# Mutating a nanobody against RIN2

The target was human Ras and Rab interactor 2 (RIN2).

Target sequence: FQNYLRVAFQEVNSGCTGKTLLVRPYITTEDVCQICAEKFKVGDPEEYSLFLFVDETWQQLAEDTYPQKIKAELHSRPQPHIFHFVYKRIKN

Starting nanobody, numbered sequentially rather than by an antibody scheme: QLQLQESGPGLVKPSETLSLTCTVSGGSISSRSYYWGWIRQPPGKGLEWIGHIYHSDSTYYNPSLKNRVTISVDTSKNQFSLKLSSVTAADTAVYYCARHKGYIYGRTPEFDYRGQGTLVTVSS

Here is the predicted structure of the unmutated complex.
Amino acid sequence: FQNYLRVAFQEVNSGCTGKTLLVRPYITTEDVCQICAEKFKVGDPEEYSLFLFVDETWQQLAEDTYPQKIKAELHSRPQPHIFHFVYKRIKN
Amino acid sequence: QLQLQESGPGLVKPSETLSLTCTVSGGSISSRSYYWGWIRQPPGKGLEWIGHIYHSDSTYYNPSLKNRVTISVDTSKNQFSLKLSSVTAADTAVYYCARHKGYIYGRTPEFDYRGQGTLVTVSS
């Protein structure tokens, strides 16, 4: 669990794809974004960020947050939560 | 030496808009490391998270407030603000601006700095 992170890539007119990344447990959002820029071959990585989609809402994740910790906290909740980490363009 | 200071009217009429400003000193509101948010504590109740803004324009709001919340920034003044529309007596509370670092879905975040708070009374 702690060495894997599922990330969806959302791009206009390209459909949505996902990859399971092999990551260290303490990876930061900034580092995930670097990996995603390479894996999804984006040419303008500064225009993208990692987002959390949960309960039909979006939250941009700050660079020094920890997606593996967020995943663990969501899994520890007493009720099921459907959530996705999504690499996509920043609004504006 | 980070400091946060709330300002704004302490009395608001029902159905009007509550408007508060937080002035930040000793740090930058455009930081990519922190969220800037608003919390409140109604009389005799626990803290309620209102919402936050990240990197000047990425907002996330408490859905229980029924889209009445707007948080915005003025980067030139290093300030962020809260507007809460269509207020009722239930919106009477001490309002705090705060900085936090963590993900906050579904719970009150852990703040590392907050202001002293300001009481806003909604007169019925």

Nothing here was measured; every structure and outcome is a computed prediction.

## CDR1 and CDR2 beside target Q60 and A62

The first variant was Y35D+Y54L. Its predicted interface was worse than that of the starting nanobody, which remained the working design. In CDR1, binder Y35 had hydrogen-bonded to the backbone of target Q60 and A62 and rested against A62. In CDR2, binder Y54 had lain against both residues. The variant could not be placed reliably on the target, so its contacts were unknown. Aspartate and leucine lack the reach and flat face of tyrosine, which may explain the loss, but neither mutation was tested alone.

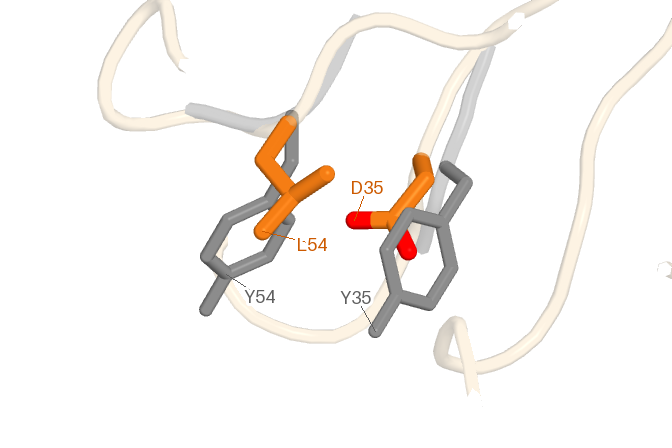
Y35D+Y54L, with the old binder laid onto the new pose, old side chains in gray and new ones in orange; target residues, blue elsewhere, are too distant to be drawn. In every panel, a dashed line is a polar contact in that particular model; the text goes by what most predictions agree on, which may be fewer bonds.

## The CDR loops around the target's strand and helix

The D57G+N67D+I104F mutations boosted predicted affinity and were carried forward. Binder D57, in CDR2, had only grazed target K91, and glycine there made no lasting contact. Framework position 67 had no steady partner before or after. In CDR3, I104 had brushed target Q59, whereas F104 brushed I70 and E73 on the target's helix.

The clearer change was next to position 57: binder S56 gained a hydrogen bond to target Q60, and binder S58 gained one to that residue's backbone. Glycine allows backbone shapes that other residues resist and may have let CDR2 settle, although the gain cannot be assigned to one mutation.

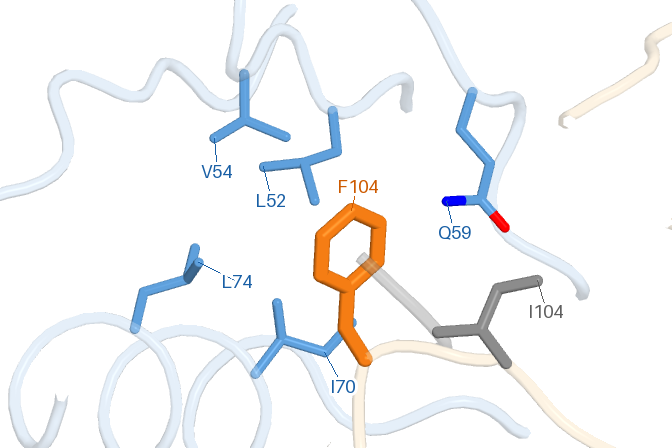
I104F, with target L52, V54, Q59, I70 and L74.

The R32V+Y105K form was predicted to grip the target far less tightly and was dropped. Binder R32 had held target E63 through a salt bridge, close packing and a hydrogen bond between their backbones. Binder Y105 only skimmed target E73 in the working design's model. No dependable binding arrangement emerged for the variant. Valine cannot pair with a glutamate's charge, which offers one explanation, but replacing an aromatic ring with lysine may also have cost something.

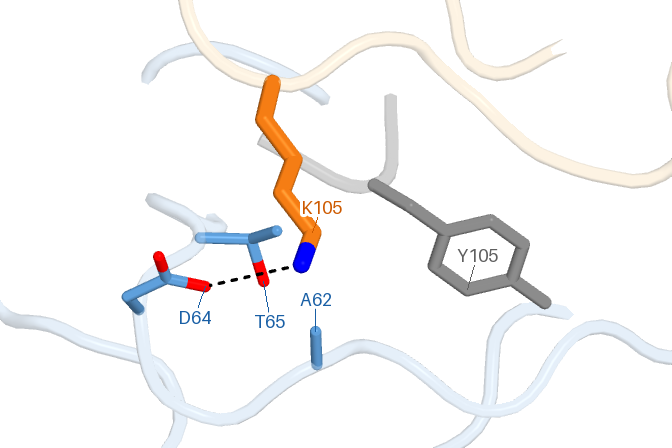
Y105K, with the old binder laid onto the new pose and target A62, D64 and T65 drawn.

For S33H+Y54N, the modelled interface was far worse than that of the working design, which was kept. Binder S33 had made only glancing contact with target A62 and D64, while binder Y54 had covered target Q60 and A62. Again the variant's position on the target was uncertain. Histidine may have been too bulky for the serine's place, or the small, polar asparagine may have failed to replace the ring's packing surface.

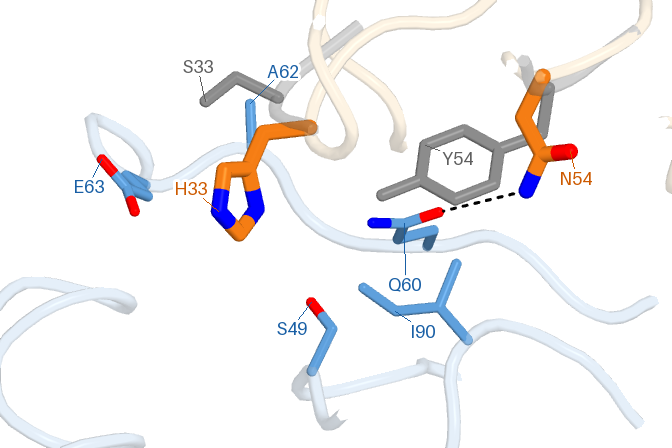
S33H+Y54N, with the old binder laid onto the new pose and target S49, Q60, A62, E63 and I90 drawn.

The S56T+F104V mutations raised computed affinity and entered the working design. Binder T56 kept the serine's hydrogen bond to target Q60 and added packing against target Q60 and I90. Threonine suits such a site because it retains the hydroxyl while offering a methyl group to nearby nonpolar atoms.

In CDR3, the faint contacts of F104 gave way to a hydrogen bond from the backbone of V104 to Q59 on the target's strand. Valine favors an extended backbone, which may have helped. Binder Y60 also came to rest against target T57. Either mutation, or both, could have supplied the gain.

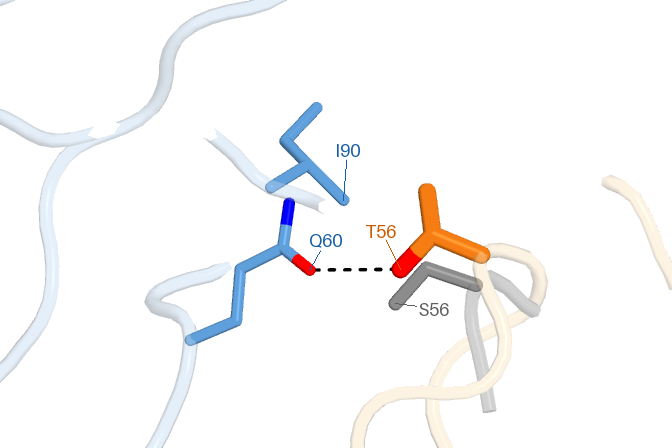
S56T, with target Q60 and I90.

## The patch around target L52 and I70, and the loop at D64

The S33T+S58N+Y103F form was expected to hold the target about as tightly as the working design and was not adopted. Binder position 33 traded a hydrogen bond to target D64 for packing against it. Binder N58 lay against target Q60, as the serine had, and also bonded to its backbone. In CDR3, Y103 had sat against target L52, I70 and E73, with a hydrogen bond to E73. Lacking the hydroxyl, F103 lost that bond and met target L52, Q59, I70 and L74. These exchanges were apparently either minor or offsetting.

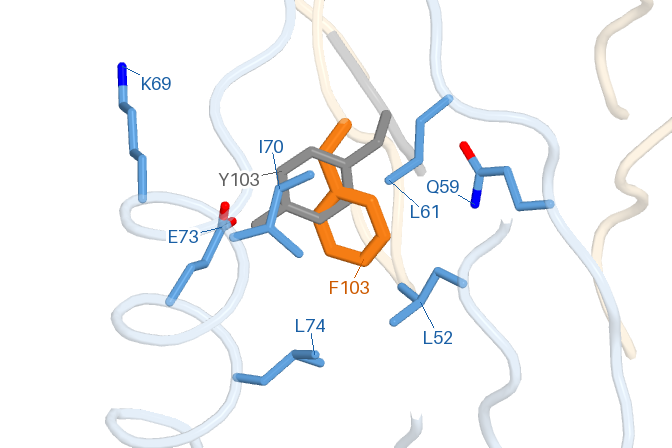
Y103F, with target L52, Q59, L61, K69, I70, E73 and L74.

With Y103V alone, the predicted interface was slightly worse, so the tyrosine stayed. Valine kept contact with target I70 and touched target L61 and T65, but gave up L52 and the bond to E73. Elsewhere, binder Y105 gained packing with target I70 and E73, binder S33 did so with target D64, and binder R107 was no longer near the like-charged target R77. A small hydrophobic residue seemed to fill this patch less well than a ring, with the surrounding adjustments perhaps softening the loss.

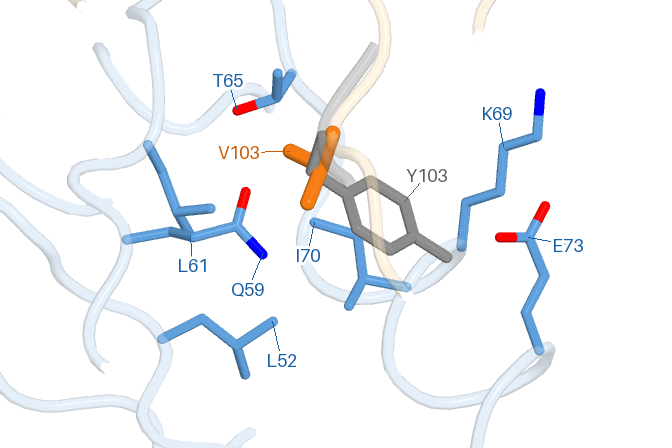
Y103V, among target residues including L52, L61, T65, I70 and E73.

The S33T mutation by itself left predicted affinity about the same and was not kept. The serine's hydrogen bond to target D64 again became a packing contact, and binder K66 gained a hydrogen bond to target T57. This suggested that either small hydroxyl-bearing residue could serve at position 33.

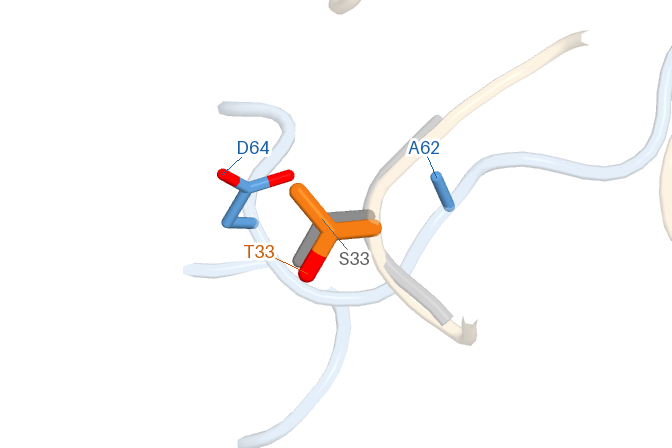
S33T, with target A62 and D64.

The S33T+T108V form was modelled as gripping about as tightly as the working design, which stayed unchanged. Binder T33 made the same exchange at target D64, and CDR3 position 108 had no steady partner as either threonine or valine. Binder Y60 lost its packing with target T57, while binder R107 drew away from target R77. Swapping a hydroxyl for a methyl group outside the contact surface apparently mattered little.

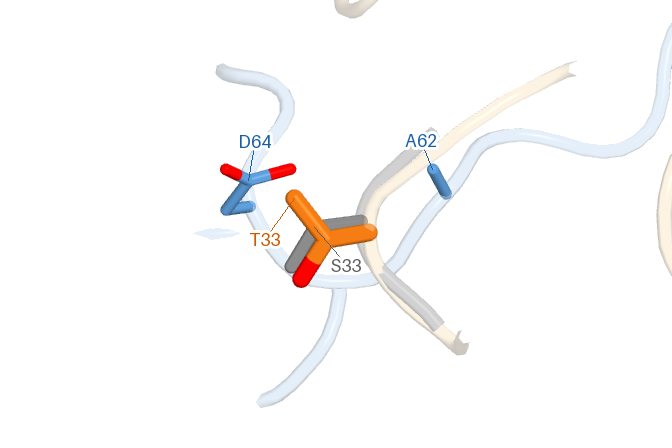
S33T in the S33T+T108V variant, with target A62 and D64.

For Y103F alone, the computed interface was roughly equal to that of the working design, and the tyrosine was again retained. Phenylalanine gave up target E73, kept target L52 and I70, and added target Q59 and L61. Binder K101 also gained packing against target D64. Set beside the valine result, this suggested that the ring at position 103 mattered more than its hydroxyl. A hydrogen bond can be worth little overall when both partners must shed water to form it.

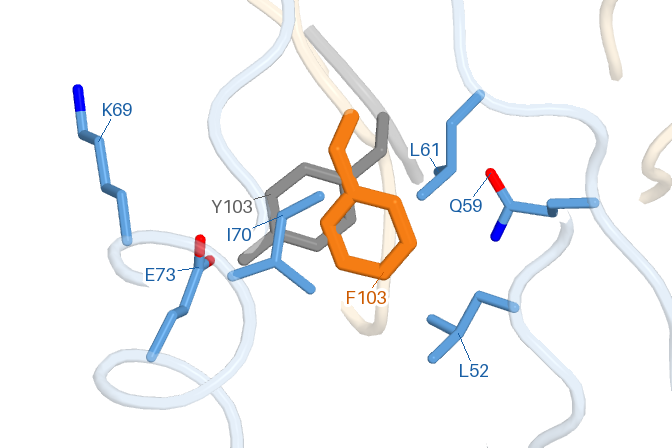
Y103F as a single mutation, with target L52, Q59, L61, K69, I70 and E73.

## CDR3 and the surface toward target D55 and R77

The Y103F+G106N mutations improved predicted affinity, and this variant became the working design. Binder F103 lay against target L52, Q59 and I70, again without the bond to E73. Binder G106 had made no lasting contact, and N106 only brushed target D55 and R77.

Because Y103F alone had been neutral, the comparison pointed to G106N, either by itself or in concert with the phenylalanine. Its faint contacts did not explain the gain. One possibility is that replacing a flexible glycine steadied CDR3.

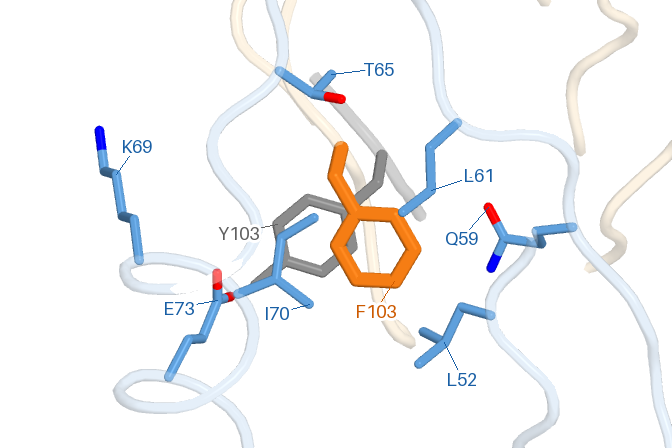
Y103F in the Y103F+G106N variant, among target residues including L52, Q59, I70 and E73.

The R32N+F103Y+V104Q form was predicted to bind far less tightly and was discarded. Binder N32 preserved the backbone hydrogen bond and packing with target E63 but, being uncharged, lost the salt bridge. Binder Y103 touched the same residues as F103, while Q104 lost the backbone bond to target Q59. Its unmutated neighbor, binder Y105, lost packing with target D55 and L74 and its backbone bond to target R77. The missing charge pair and a disturbed CDR3 were both plausible causes, and this variant could not separate them.

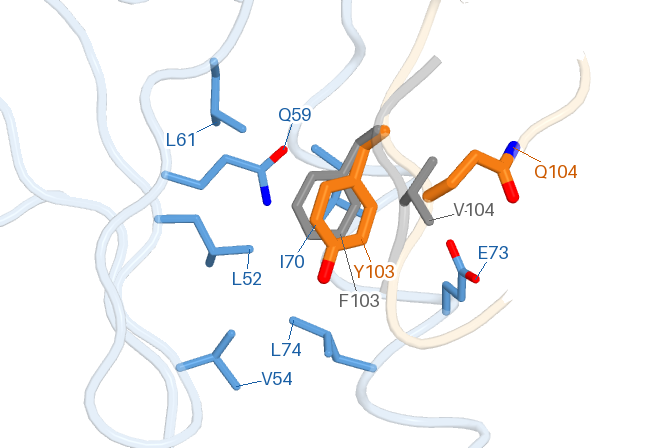
F103Y+V104Q, with target L52, V54, Q59, L61, I70, E73 and L74.

The predicted interface for Y54N+Y105M+R107Y was far worse, and the working design stood. Binder Y54 had covered target Q60 and A62. Binder Y105 had nestled among target V54, D55, L74, R77 and H81, hydrogen-bonding to D55 and H81 and, through its backbone, to R77. Binder R107 had formed a salt bridge with target E73, despite lying near the positive target R77.

The variant yielded no trustworthy placement. Its mutations removed two contacting rings and a paired charge at once, and any of these losses could have contributed.

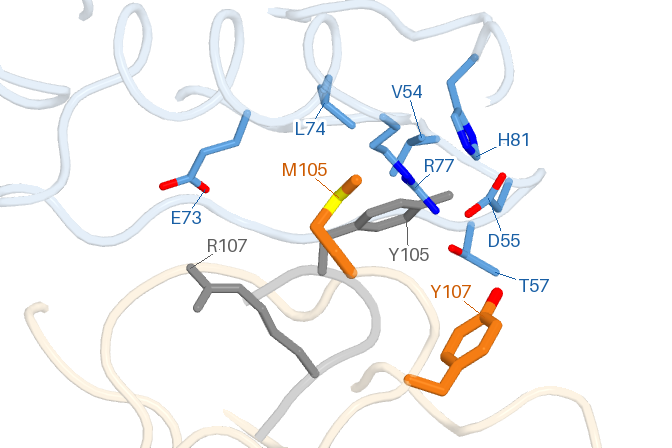
Y105M+R107Y, with target V54, D55, T57, E73, L74, R77 and H81.

The S58N+F103Y+N106G mutations compromised predicted affinity and were not carried forward. Binder N58 reproduced the serine's contacts with target Q60. Binder Y103 left target Q59 and regained its hydrogen bond to target E73, while binder G106 grazed only target R77. The contacts gave no clear reason for the decline. However, the variant undid Y103F+G106N, so the result was consistent with a benefit from N106, although an effect of S58N could not be excluded.

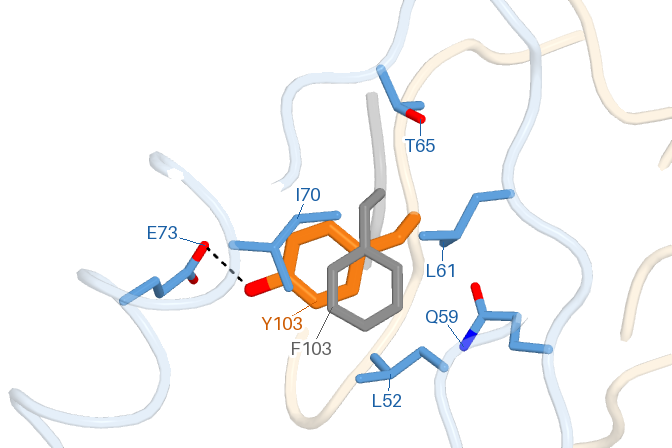
F103Y, with target L52, Q59, L61, T65, I70 and E73.

## The whole interface

The best design overall carried S56T+D57G+N67D+Y103F+I104V+G106N. It was predicted to bind far better than the starting nanobody, and its interface was modelled with moderate confidence.

Final sequence: QLQLQESGPGLVKPSETLSLTCTVSGGSISSRSYYWGWIRQPPGKGLEWIGHIYHTGSTYYNPSLKDRVTISVDTSKNQFSLKLSSVTAADTAVYYCARHKGFVYNRTPEFDYRGQGTLVTVSS

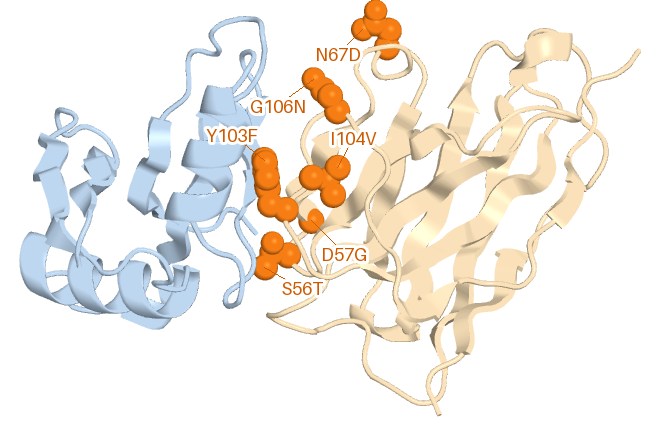
The final complex, with the target in pale blue, the binder in pale orange and side chains that differ from the start as orange spheres.

Along the target's stretch from Q59 to A62, the predictions favored aromatic packing combined with hydrogen bonds. Binder Y35, Y54 and Y60 supplied the rings, and the small polar T56 and S58 bonded to target Q60 from either side of a glycine. Positive binder side chains met the target's acids: R32 with E63, K101 with D64, and R107 with E73.

In CDR3, the predictions favored a ring at position 103 against target L52 and I70, with the hydroxyl optional and valine slightly poorer. The best loop continued with valine at 104, bonded through its backbone to target Q59, tyrosine at 105, reaching target D55 and H81, and asparagine rather than glycine at 106. Conservative changes at binder positions 33 and 108 made little difference.

The changes to avoid were those that removed the charge of binder R32 or the rings of Y35, Y54 and Y105. Every variant that did so was predicted to bind more weakly, as was the one that replaced R107, though each carried other mutations that may have shared the cost.